Designing an antibody Fv against a KTSC domain-containing protein

This site on a KTSC domain-containing protein mixes arginines, acidic side chains and aromatic rings. A binder must cover the nonpolar parts without burying charges that lack a partner.

Target sequence: MLRQLVNSRSLQSVGYDPRPGILEIEFTNGSVYQYLDVPETVYQELMAAPSHGTYFREQIRDRYPHRKAG

Starting antibody: VH: EVKLDETGGGLVQPGRPMKLSCVASGFDFSEFLMNWVRQSPEKGLEWVAQIEPPKLIGETYYSDSVKGRFTISRDDSKSSVYLQMNNLRAEDMGIYYCTSKRYIYFYWGQGTLVTVSA VL: DVVMTQTPLSLPVSLGDQASISCRSSQSLVAANGNNYLHWYLQKPGQSPKLLIYKASNRASGVPDRFSGSGSGTDFTLKISRVEAEDLGVYFCSQDIKGIDTFGGGTKLEIK

Predicted complex (target, then binder):
């Protein structure tokens, strides 16, 4: 999945596949996780947020099923 | 099957330190947020501290009432979370619960009693 | 801080009655994904709280279907269709809309 770099203490890069609604996050420690069933509007709001880390913590971190991808 | 087992509570004088421990089993500890929540007659249930899993660099968060005095830590090799409490006050008295969260999975320990008395 | 207000504080019932407990929040509990981050717990004497309902209306594993949760935004209700002796105790609502918990003051369900 193609990811964009972001400026955050915890998030390194973010990618999104709207079909099937997978948000892929690389963390600054090198781990990669996929968040499942994520609406495209949530991805758009994450990328537009003043703080990517704060938005992730509040709206994504514990709100979707997720799995380690790498 | 899931178990969170808190230890380390007891009687402590004001101004003194105490360390709580919580050992987890029955779930993938390294994937879960860990929290301490306390319960007192005066304030009811009150969140105290949170520590993220290692994938999120292990950020820590504290309620204003304990910030600067309490330290949460975790040792994932032992499936354990700790709360170091320094300079204890009467308002810190209560039952301390270890809790864990991931998505829809919410687990609570049985609690350990902290009594602060001269 | 998100303030959680429960009513009533005490709810005396007879076994077999319906029971209804209200929880109101000072802020909306609707997250970006559309779910309400409001949860219900039962605490029996000498025990820790146990999860009954998560995200306003979803029963936790092993919770009987006589428990139901409803509501959205700032107003939430827990209903028990036929109270049994094992249902007695203190009920708490909680929220984690910003990842940090706050709790209602509790409702004691007790026998008349």
């Amino acid at each position: 999945m193609l990811r964009q770099l972001v400026n955050s203490r915890s998030l390194q890069s973010v990618g999104y596949d709207p079909r099937p609604g997978i948000l892929e996050i690389e963390f600054t420690n090198g781990s990669v996780y996929q968040y499942l069933d994520v609406p495209e509007t949530v991805y758009q709001e994450l990328m537009a947020a003043p703080s990517h880390g704060t938005y992730f913590r509040e709206q994504i971190r514990d709100r979707y099923p997720h799995r380690k991808a790498g | 099957e899931v178990k969170l087992d808190e230890t380390g509570g007891g009687l402590v004088q004001p101004g003194r330190p105490m360390k709580l421990s919580c050992v987890a089993s029955g779930f993938d500890f390294s994937e879960f947020l860990m929290n301490w929540v306390r319960q007192s007659p005066e304030k009811g249930l009150e969140w105290v501290a949170q520590i993220e899993p290692p994938k999120l660099i292990g950020e820590t968060y504290y309620s204003d009432s304990v910030k600067g005095r309490f330290t949460i830590s975790r040792d994932d090799s032992k499936s354990s979370v700790y709360l170091q409490m320094n300079n204890l006050r009467a308002e810190d008295m209560g039952i301390y619960y270890c809790t864990s969260k991931r998505y829809i999975y919410f687990y609570w320990g049985q609690g350990t009693l902290v009594t602060v008395s001269a | 801080d998100v303030v959680m207000t429960q009513t009533p504080l005490s709810l005396p019932v007879s076994l077999g009655d319906q029971a209804s407990i209200s929880c109101r929040s000072s802020q909306s509990l609707v997250a970006a994904n559309g779910n309400n981050y409001l949860h219900w717990y039962l605490q029996k004497p000498g025990q820790s709280p146990k999860l009954l309902i998560y995200k306003a209306s979803n029963r936790a594993s092993g919770v009987p279907d006589r428990f139901s949760g409803s509501g959205s935004g700032t107003d939430f209700t827990l209903k028990i269709s036929r109270v049994e002796a094992e249902d007695l105790g203190v009920y708490f609502c909680s929220q984690d809309i910003k990842g940090i918990d706050t709790f209602g003051g509790g409702t004691k369900l007790e026998i008349k």

All structures and binding changes here come from computer prediction, with nothing measured in a laboratory. Antibody residues are marked heavy or light and numbered sequentially along each chain; unmarked residues belong to the target. Each variant is built from and compared with the parent sequence, the best design so far.

Heavy K55 touches Y33 and hydrogen-bonds to N29 and H66, heavy I57 rests against S10, and light A32 contacts Q59. Would heavy K55A, heavy I57Y and light A32L be a step backward?

Result: Yes, predicted binding worsens greatly. Heavy Y57 reaches R9 and T28, and light L32 meets E45 and Y55, but heavy A55 touches only F27. The lost hydrogen bonds may outweigh the new contacts.

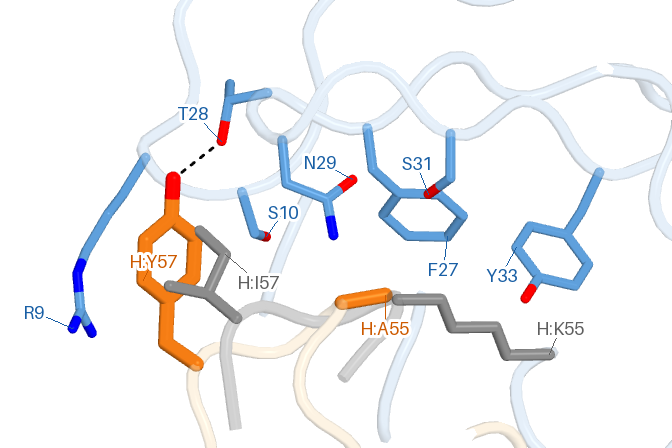
Heavy K55A and heavy I57Y near R9, S10, F27 and Y33, with old side chains gray, new ones orange and target residues blue. These views use one predicted model apiece and draw its polar contacts as dashes; the text counts only contacts that most of the models share.

Heavy R102 hydrogen-bonds to H66, and light N33 touches Y64. What is the expected outcome of heavy R102D with light N33R?

Result: Probably much diminished binding. The antibody cannot be placed reliably, so contacts cannot show which charge change matters.

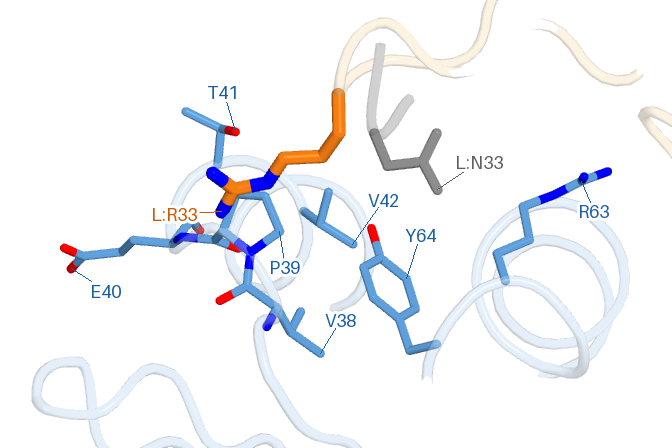
Light N33R near P39, R63 and Y64, overlaid on the parent's pose.

Heavy L33 lies against R61 and D62, heavy L56 nestles among F27, F56 and R61, and the light D96 backbone hydrogen-bonds to R63. Are heavy L33R, heavy L56F and light D96W likely to harm binding?

Result: Yes, likely very harmful. The antibody shifts, with heavy F56 also reaching S10 and R57, and light W96 meeting D62. Heavy R33 pairs with D62 but sits near the positive R61, and heavy E59 loses its R9 salt bridge. Repulsion and bulk may both contribute.

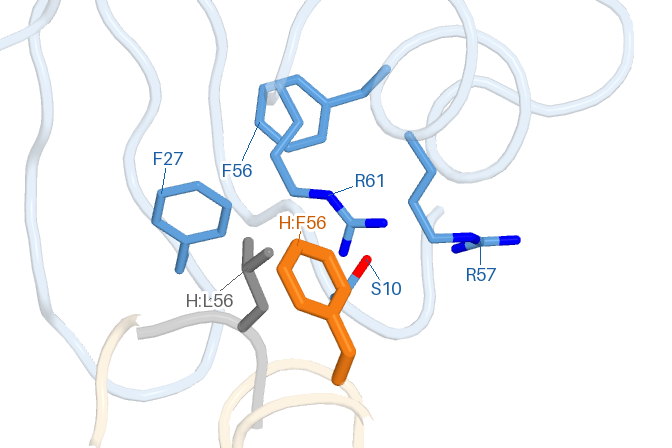
Heavy L56F among S10, F27, F56, R57 and R61.

Heavy I57 touches S10, heavy R102 bonds to H66, and light Y37 leans on R63. Would heavy I57N, heavy R102Q and light Y37Q be a step backward?

Result: No, a predicted step forward, and this becomes the parent sequence. Heavy N57 hydrogen-bonds to the R9 backbone, heavy Q102 grazes D62, and light Q37 stays against R63. Heavy Y61 gains a hydrogen bond to R57. New polar contacts or less positive charge may help, but no mutation is isolated.

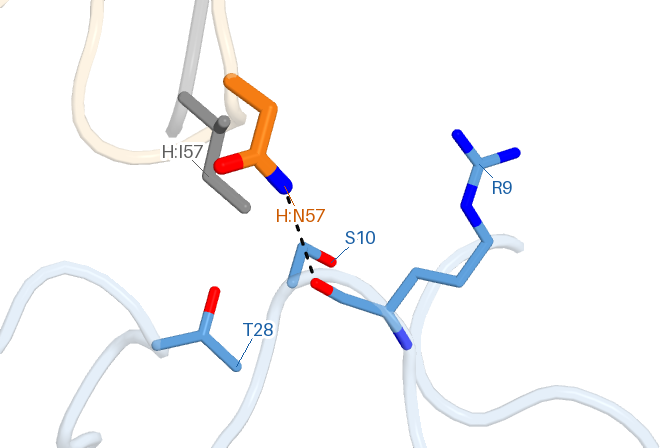
Heavy I57N beside R9, S10 and T28.

Heavy E52 forms a salt bridge with R61, as heavy E59 does with R9. What is the expected outcome of heavy E52D with heavy E59Y?

Result: Probably improved binding, and both mutations are carried forward. Heavy D52 keeps its bridge, heavy Y59 lies against R9, and hydrogen bonds appear from heavy N57 to T28 and heavy Q102 to the Y64 backbone. The shorter acid may let the loops settle better, though either mutation could be responsible.

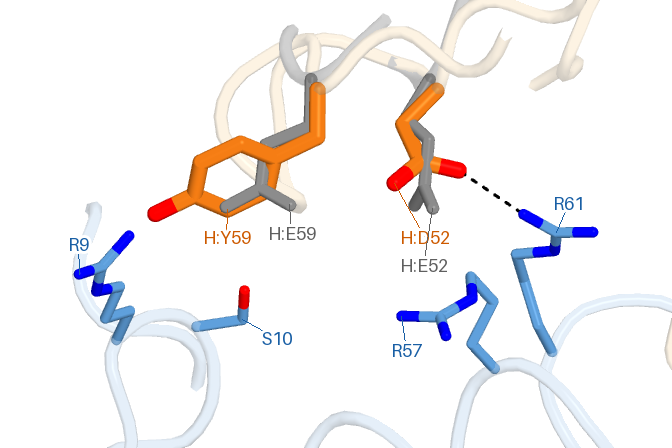
Heavy E52D and heavy E59Y near R9, R57 and R61.

Heavy K55 now touches F27 and Y33, heavy L56 meets F27, F56 and R61, and heavy Y103 covers Y64 and P65. Are heavy K55R, heavy L56I and heavy Y103A likely to harm binding?

Result: Yes, a large loss is predicted. Those contacts persist and heavy R55 adds a hydrogen bond to Y35, so the contacts offer little explanation. Altered branching or the missing ring might loosen the fit.

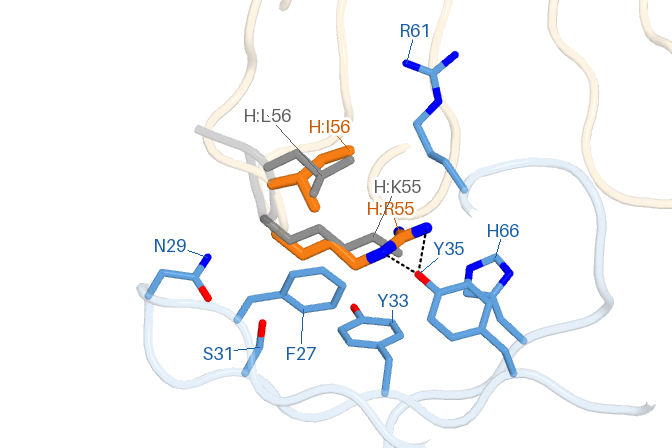
Heavy K55R and heavy L56I near F27, Y33, Y35 and R61.

Heavy D52 pairs with R61, heavy N57 bonds to R9 and T28, and light K98 touches E58. Would heavy D52N, heavy N57Y and light K98S set the binder back?

Result: Yes, predicted binding worsens sharply, with no dependable model of the complex. Asparagine lacks the charge for the R61 salt bridge, one plausible cause among these mutations.

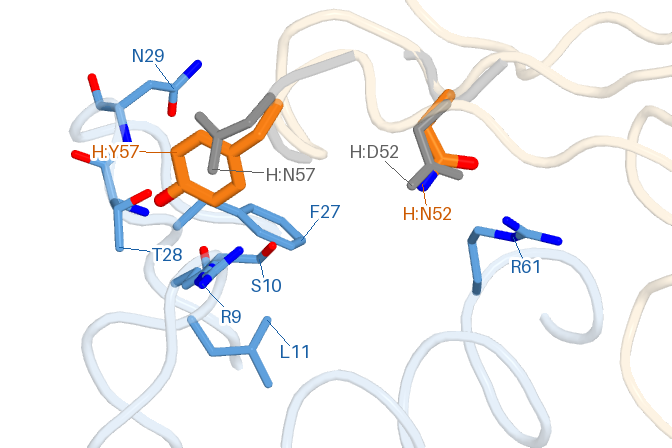
Heavy N57Y and heavy D52N near R9, T28 and R61, overlaid on the parent's pose.

Heavy N57 bonds to R9 and T28, heavy Q102 bonds to Y64 and H66, and light K98 meets E58. What should heavy N57T, heavy Q102H and light K98R do to binding?

Result: Probably diminish it. Heavy H102 and light R98 preserve their predecessors' contacts, whereas heavy T57 only brushes S10, and heavy Y59 leaves R9. The weaker hold around R9 and T28 may explain the decline.

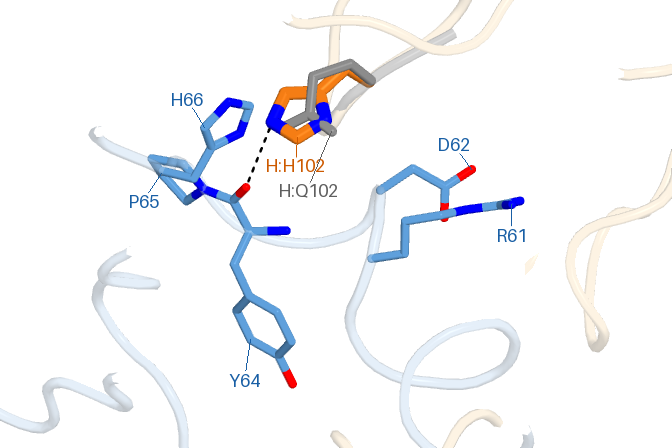
Heavy Q102H beside D62, Y64 and H66.

Heavy K55 rests on F27 and Y33, heavy Q102 bonds to Y64 and H66, and light Q37 touches R63. Are heavy K55Y, heavy Q102M and light Q37Y likely to be harmful?

Result: No, likely neutral, and the parent sequence stays. Heavy Y55 adds hydrogen bonds to N29, S31 and Y35, heavy M102 loses those of the glutamine, and light Y37 keeps R63. Gains and losses may cancel.

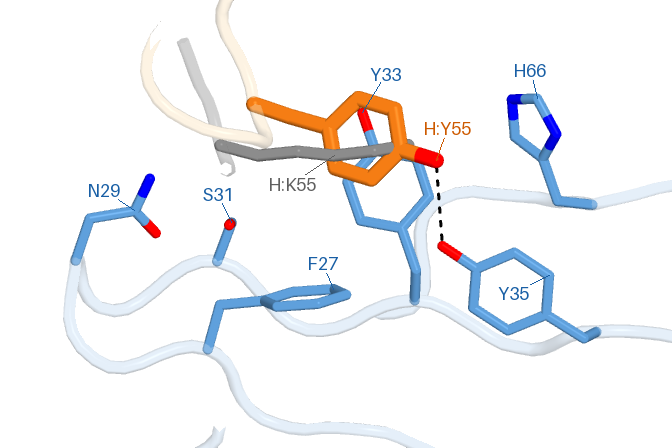
Heavy K55Y among F27, N29, S31, Y33 and Y35.

With heavy K55 still against F27 and Y33, and light Q37 against R63, would heavy K55R and light Q37Y be a step backward?

Result: No, the prediction is more like standing still, and neither is kept. Both positions retain their partners and heavy R55 bonds to Y35, perhaps offset by light A32 and light N33 losing contacts. This suggests that heavy L56I or heavy Y103A drove the earlier loss involving heavy K55R.

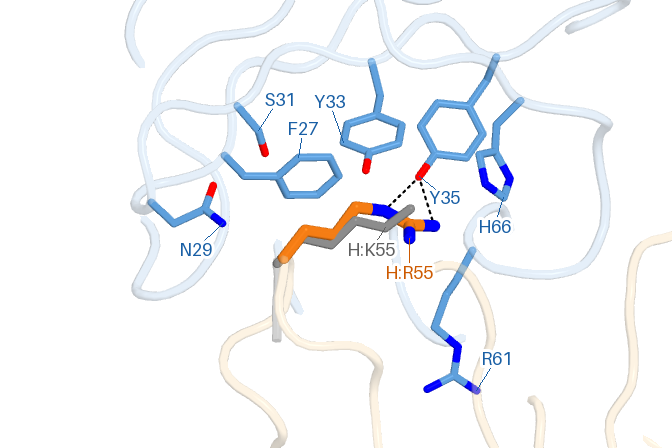
Heavy K55R beside F27, Y33 and Y35.

Heavy L56 sits among F27, F56 and R61, while heavy Q102 and heavy Y103 together contact D62, Y64, P65 and H66. What is the expected outcome of heavy L56N, heavy Q102R and heavy Y103R?

Result: Probably far weaker binding, and no trustworthy pose emerges. A polar amide may suit the aromatic patch poorly, and the added arginines may repel the target's own.

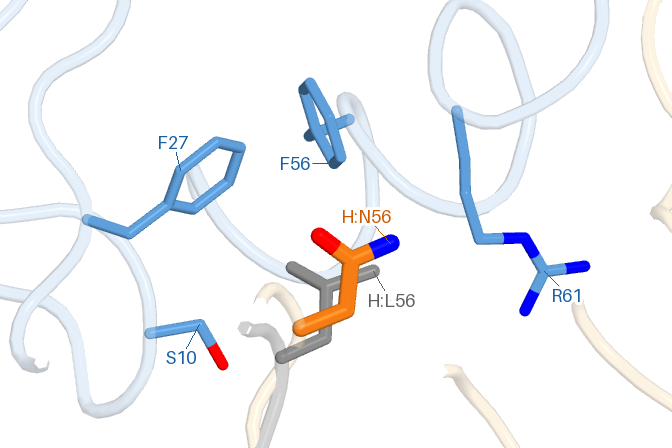
Heavy L56N near F27, F56 and R61, overlaid on the parent's pose.

Heavy D52 bridges to R61, and heavy Y59 lies along R9. Are heavy D52Y and heavy Y59W likely to harm binding?

Result: Yes, severe harm is predicted, and the antibody's placement is uncertain. As with heavy D52N, R61 loses an acidic partner, though the larger rings could also crowd the interface.

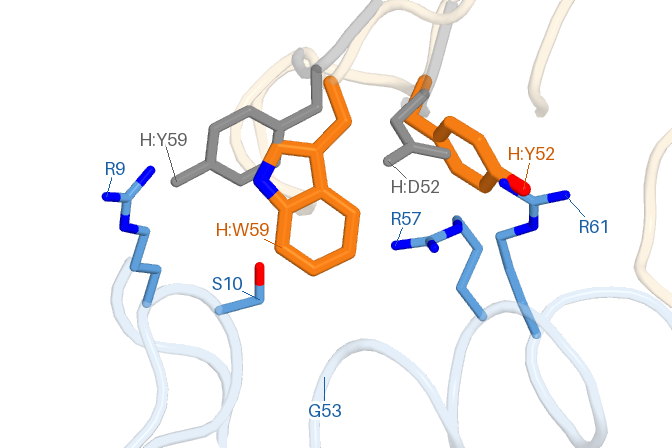
Heavy Y59W and heavy D52Y near R9, R57 and R61, overlaid on the parent's pose.

Heavy K101 makes slight contact with D62, and the light I97 backbone hydrogen-bonds to R63. Would heavy K101D with light I97V be a step backward?

Result: Yes, modelled binding falls steeply, leaving no reliable structure to inspect. A negative charge near D62 may be repelled, but the valine's effect cannot be separated.

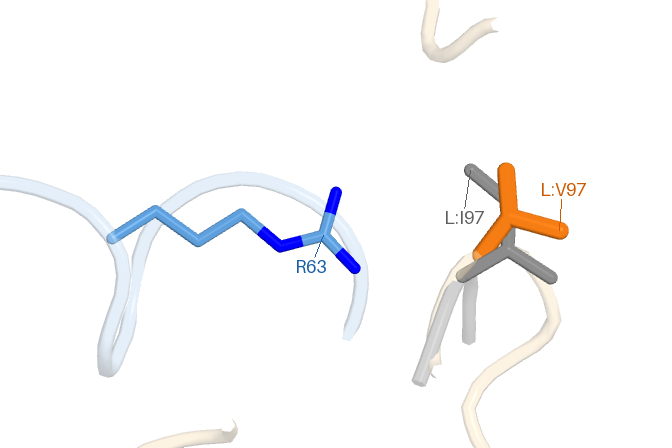
Light I97V beside R63, overlaid on the parent's pose.

Heavy E31 hydrogen-bonds to Y33, heavy Y103 covers Y64 and P65, and light Q37 meets R63. What is expected from heavy E31I, heavy Y103M and light Q37S?

Result: Probably greatly diminished binding, with no convincing arrangement of the complex. Removing a hydrogen-bond acceptor and an aromatic ring while shortening another side chain may cost too much at once.

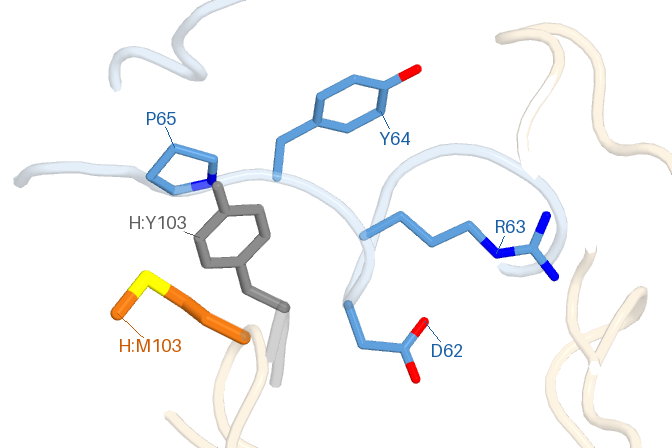
Heavy Y103M near D62, Y64 and P65, overlaid on the parent's pose.

Heavy L56 touches F27, F56 and R61, and the light A32 backbone bonds to Q59. Are heavy L56Q and light A32W likely to be harmful?

Result: Yes, likely very harmful, and the predicted pose is unreliable. Polarity beside the target's phenylalanines is again a suspect, as is the bulk of tryptophan.

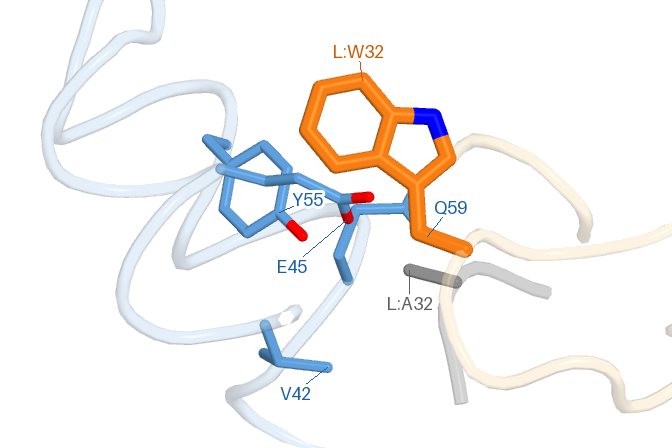
Light A32W near V42, E45, Y55 and Q59.

Heavy L33 contacts R61 and D62, heavy L56 meets F27, F56 and R61, and light A32 touches Q59. Would heavy L33K, heavy L56Y and light A32S set the binder back?

Result: Yes, predicted binding is far worse, and the contacts cannot be trusted. As with heavy L33R and heavy L56F, positive charge near R61 or a ring replacing leucine may fit poorly.

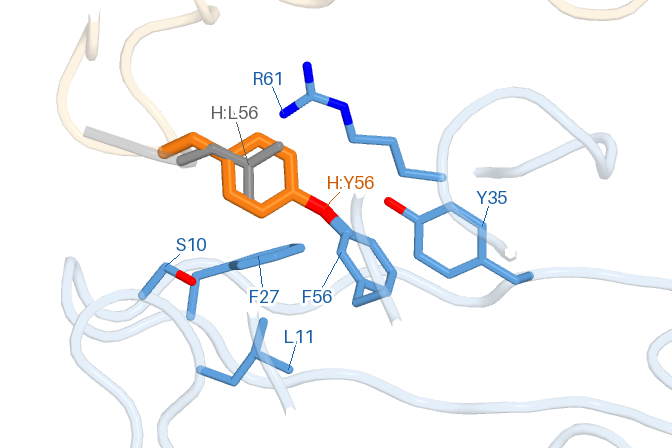
Heavy L56Y among S10, F27, F56 and R61.

Heavy K55 touches F27 and Y33, heavy Y59 rests on R9, and light Q37 meets R63. What is the expected outcome of heavy K55R, heavy Y59E and light Q37Y?

Result: Probably improved binding, making this the parent sequence. Heavy R55 bonds to Y35, light Y37 keeps R63, and heavy E59 restores the R9 salt bridge. The other two mutations were neutral together, so the glutamate earns the credit in this setting, presumably through charge pairing. That also hints that heavy E52D drove the earlier gain it shared with heavy E59Y.

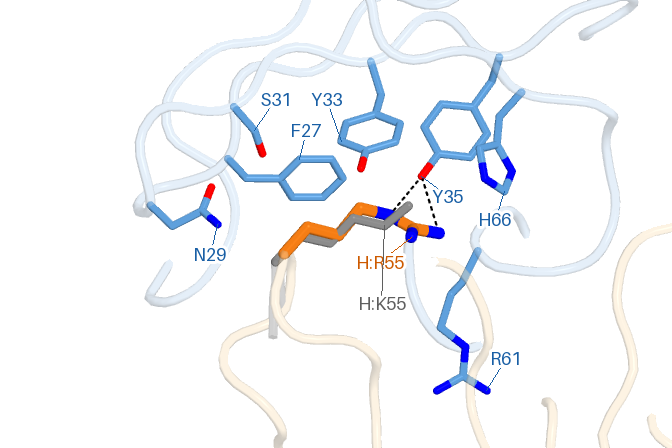
Heavy K55R near F27, Y33, Y35 and H66.

Heavy E31 bonds to Y33, heavy Q102 bonds to Y64 and H66, and heavy Y103 lies over Y64 and P65. Are heavy E31F, heavy Q102F and heavy Y103V likely to harm binding?

Result: Yes, a large loss is expected. Heavy F31 touches Y33 and H66, heavy F102 touches P65 and H66, and heavy V103 keeps the tyrosine's partners. Nonpolar contact apparently fails to make up for the lost hydrogen bonds or tyrosine ring.

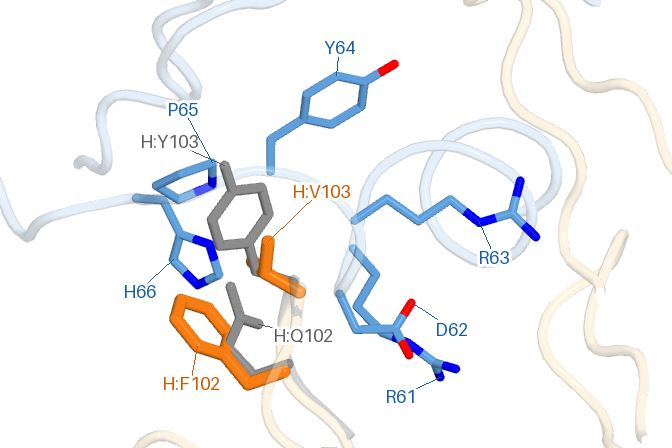
Heavy Y103V and heavy Q102F beside D62, Y64, P65 and H66.

The best design overall carries heavy E52D, heavy K55R, heavy I57N and heavy R102Q, with heavy E59 and light Y37 back as they began. Its interface is confidently modelled, and its predicted binding is far better than the starting antibody's.

Final antibody: VH: EVKLDETGGGLVQPGRPMKLSCVASGFDFSEFLMNWVRQSPEKGLEWVAQIDPPRLNGETYYSDSVKGRFTISRDDSKSSVYLQMNNLRAEDMGIYYCTSKQYIYFYWGQGTLVTVSA VL: DVVMTQTPLSLPVSLGDQASISCRSSQSLVAANGNNYLHWYLQKPGQSPKLLIYKASNRASGVPDRFSGSGSGTDFTLKISRVEAEDLGVYFCSQDIKGIDTFGGGTKLEIK

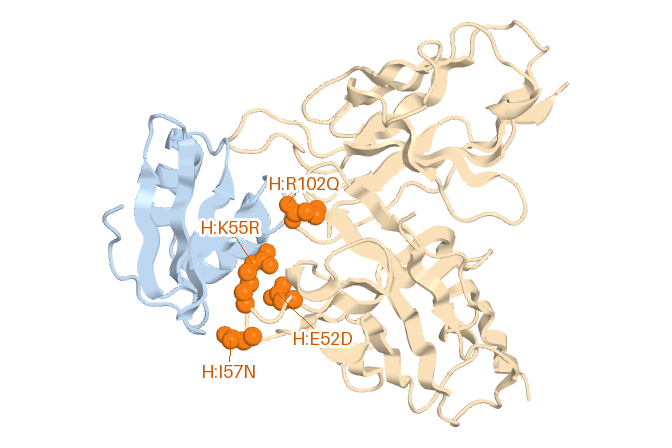
The final complex, with the target pale blue, the antibody pale orange and side chains that differ from the start as orange spheres.

The predictions favor acids facing the target's arginines: aspartate at heavy 52 for R61 and, with the most direct evidence, glutamate at heavy 59 for R9. They favor leucine at heavy 56 against F27 and F56, leucine at heavy 33 beside R61, and tyrosine at heavy 103 over Y64 and P65. Hydrogen bonds complete the fit, from heavy E31 to Y33, heavy N57 to T28, and heavy Q102 to H66 and the Y64 backbone. Heavy 55 appears to accept lysine, arginine or tyrosine, and light 37 glutamine or tyrosine.

The predictions argue against removing the acid at heavy 52, adding positive charge at heavy 33, placing aspartate at heavy 101 or heavy 102, and replacing heavy L56 or heavy Y103. Each of these comes bundled with other mutations, so the warnings are strongest where the pattern recurs, as it does at heavy 56 and heavy 103.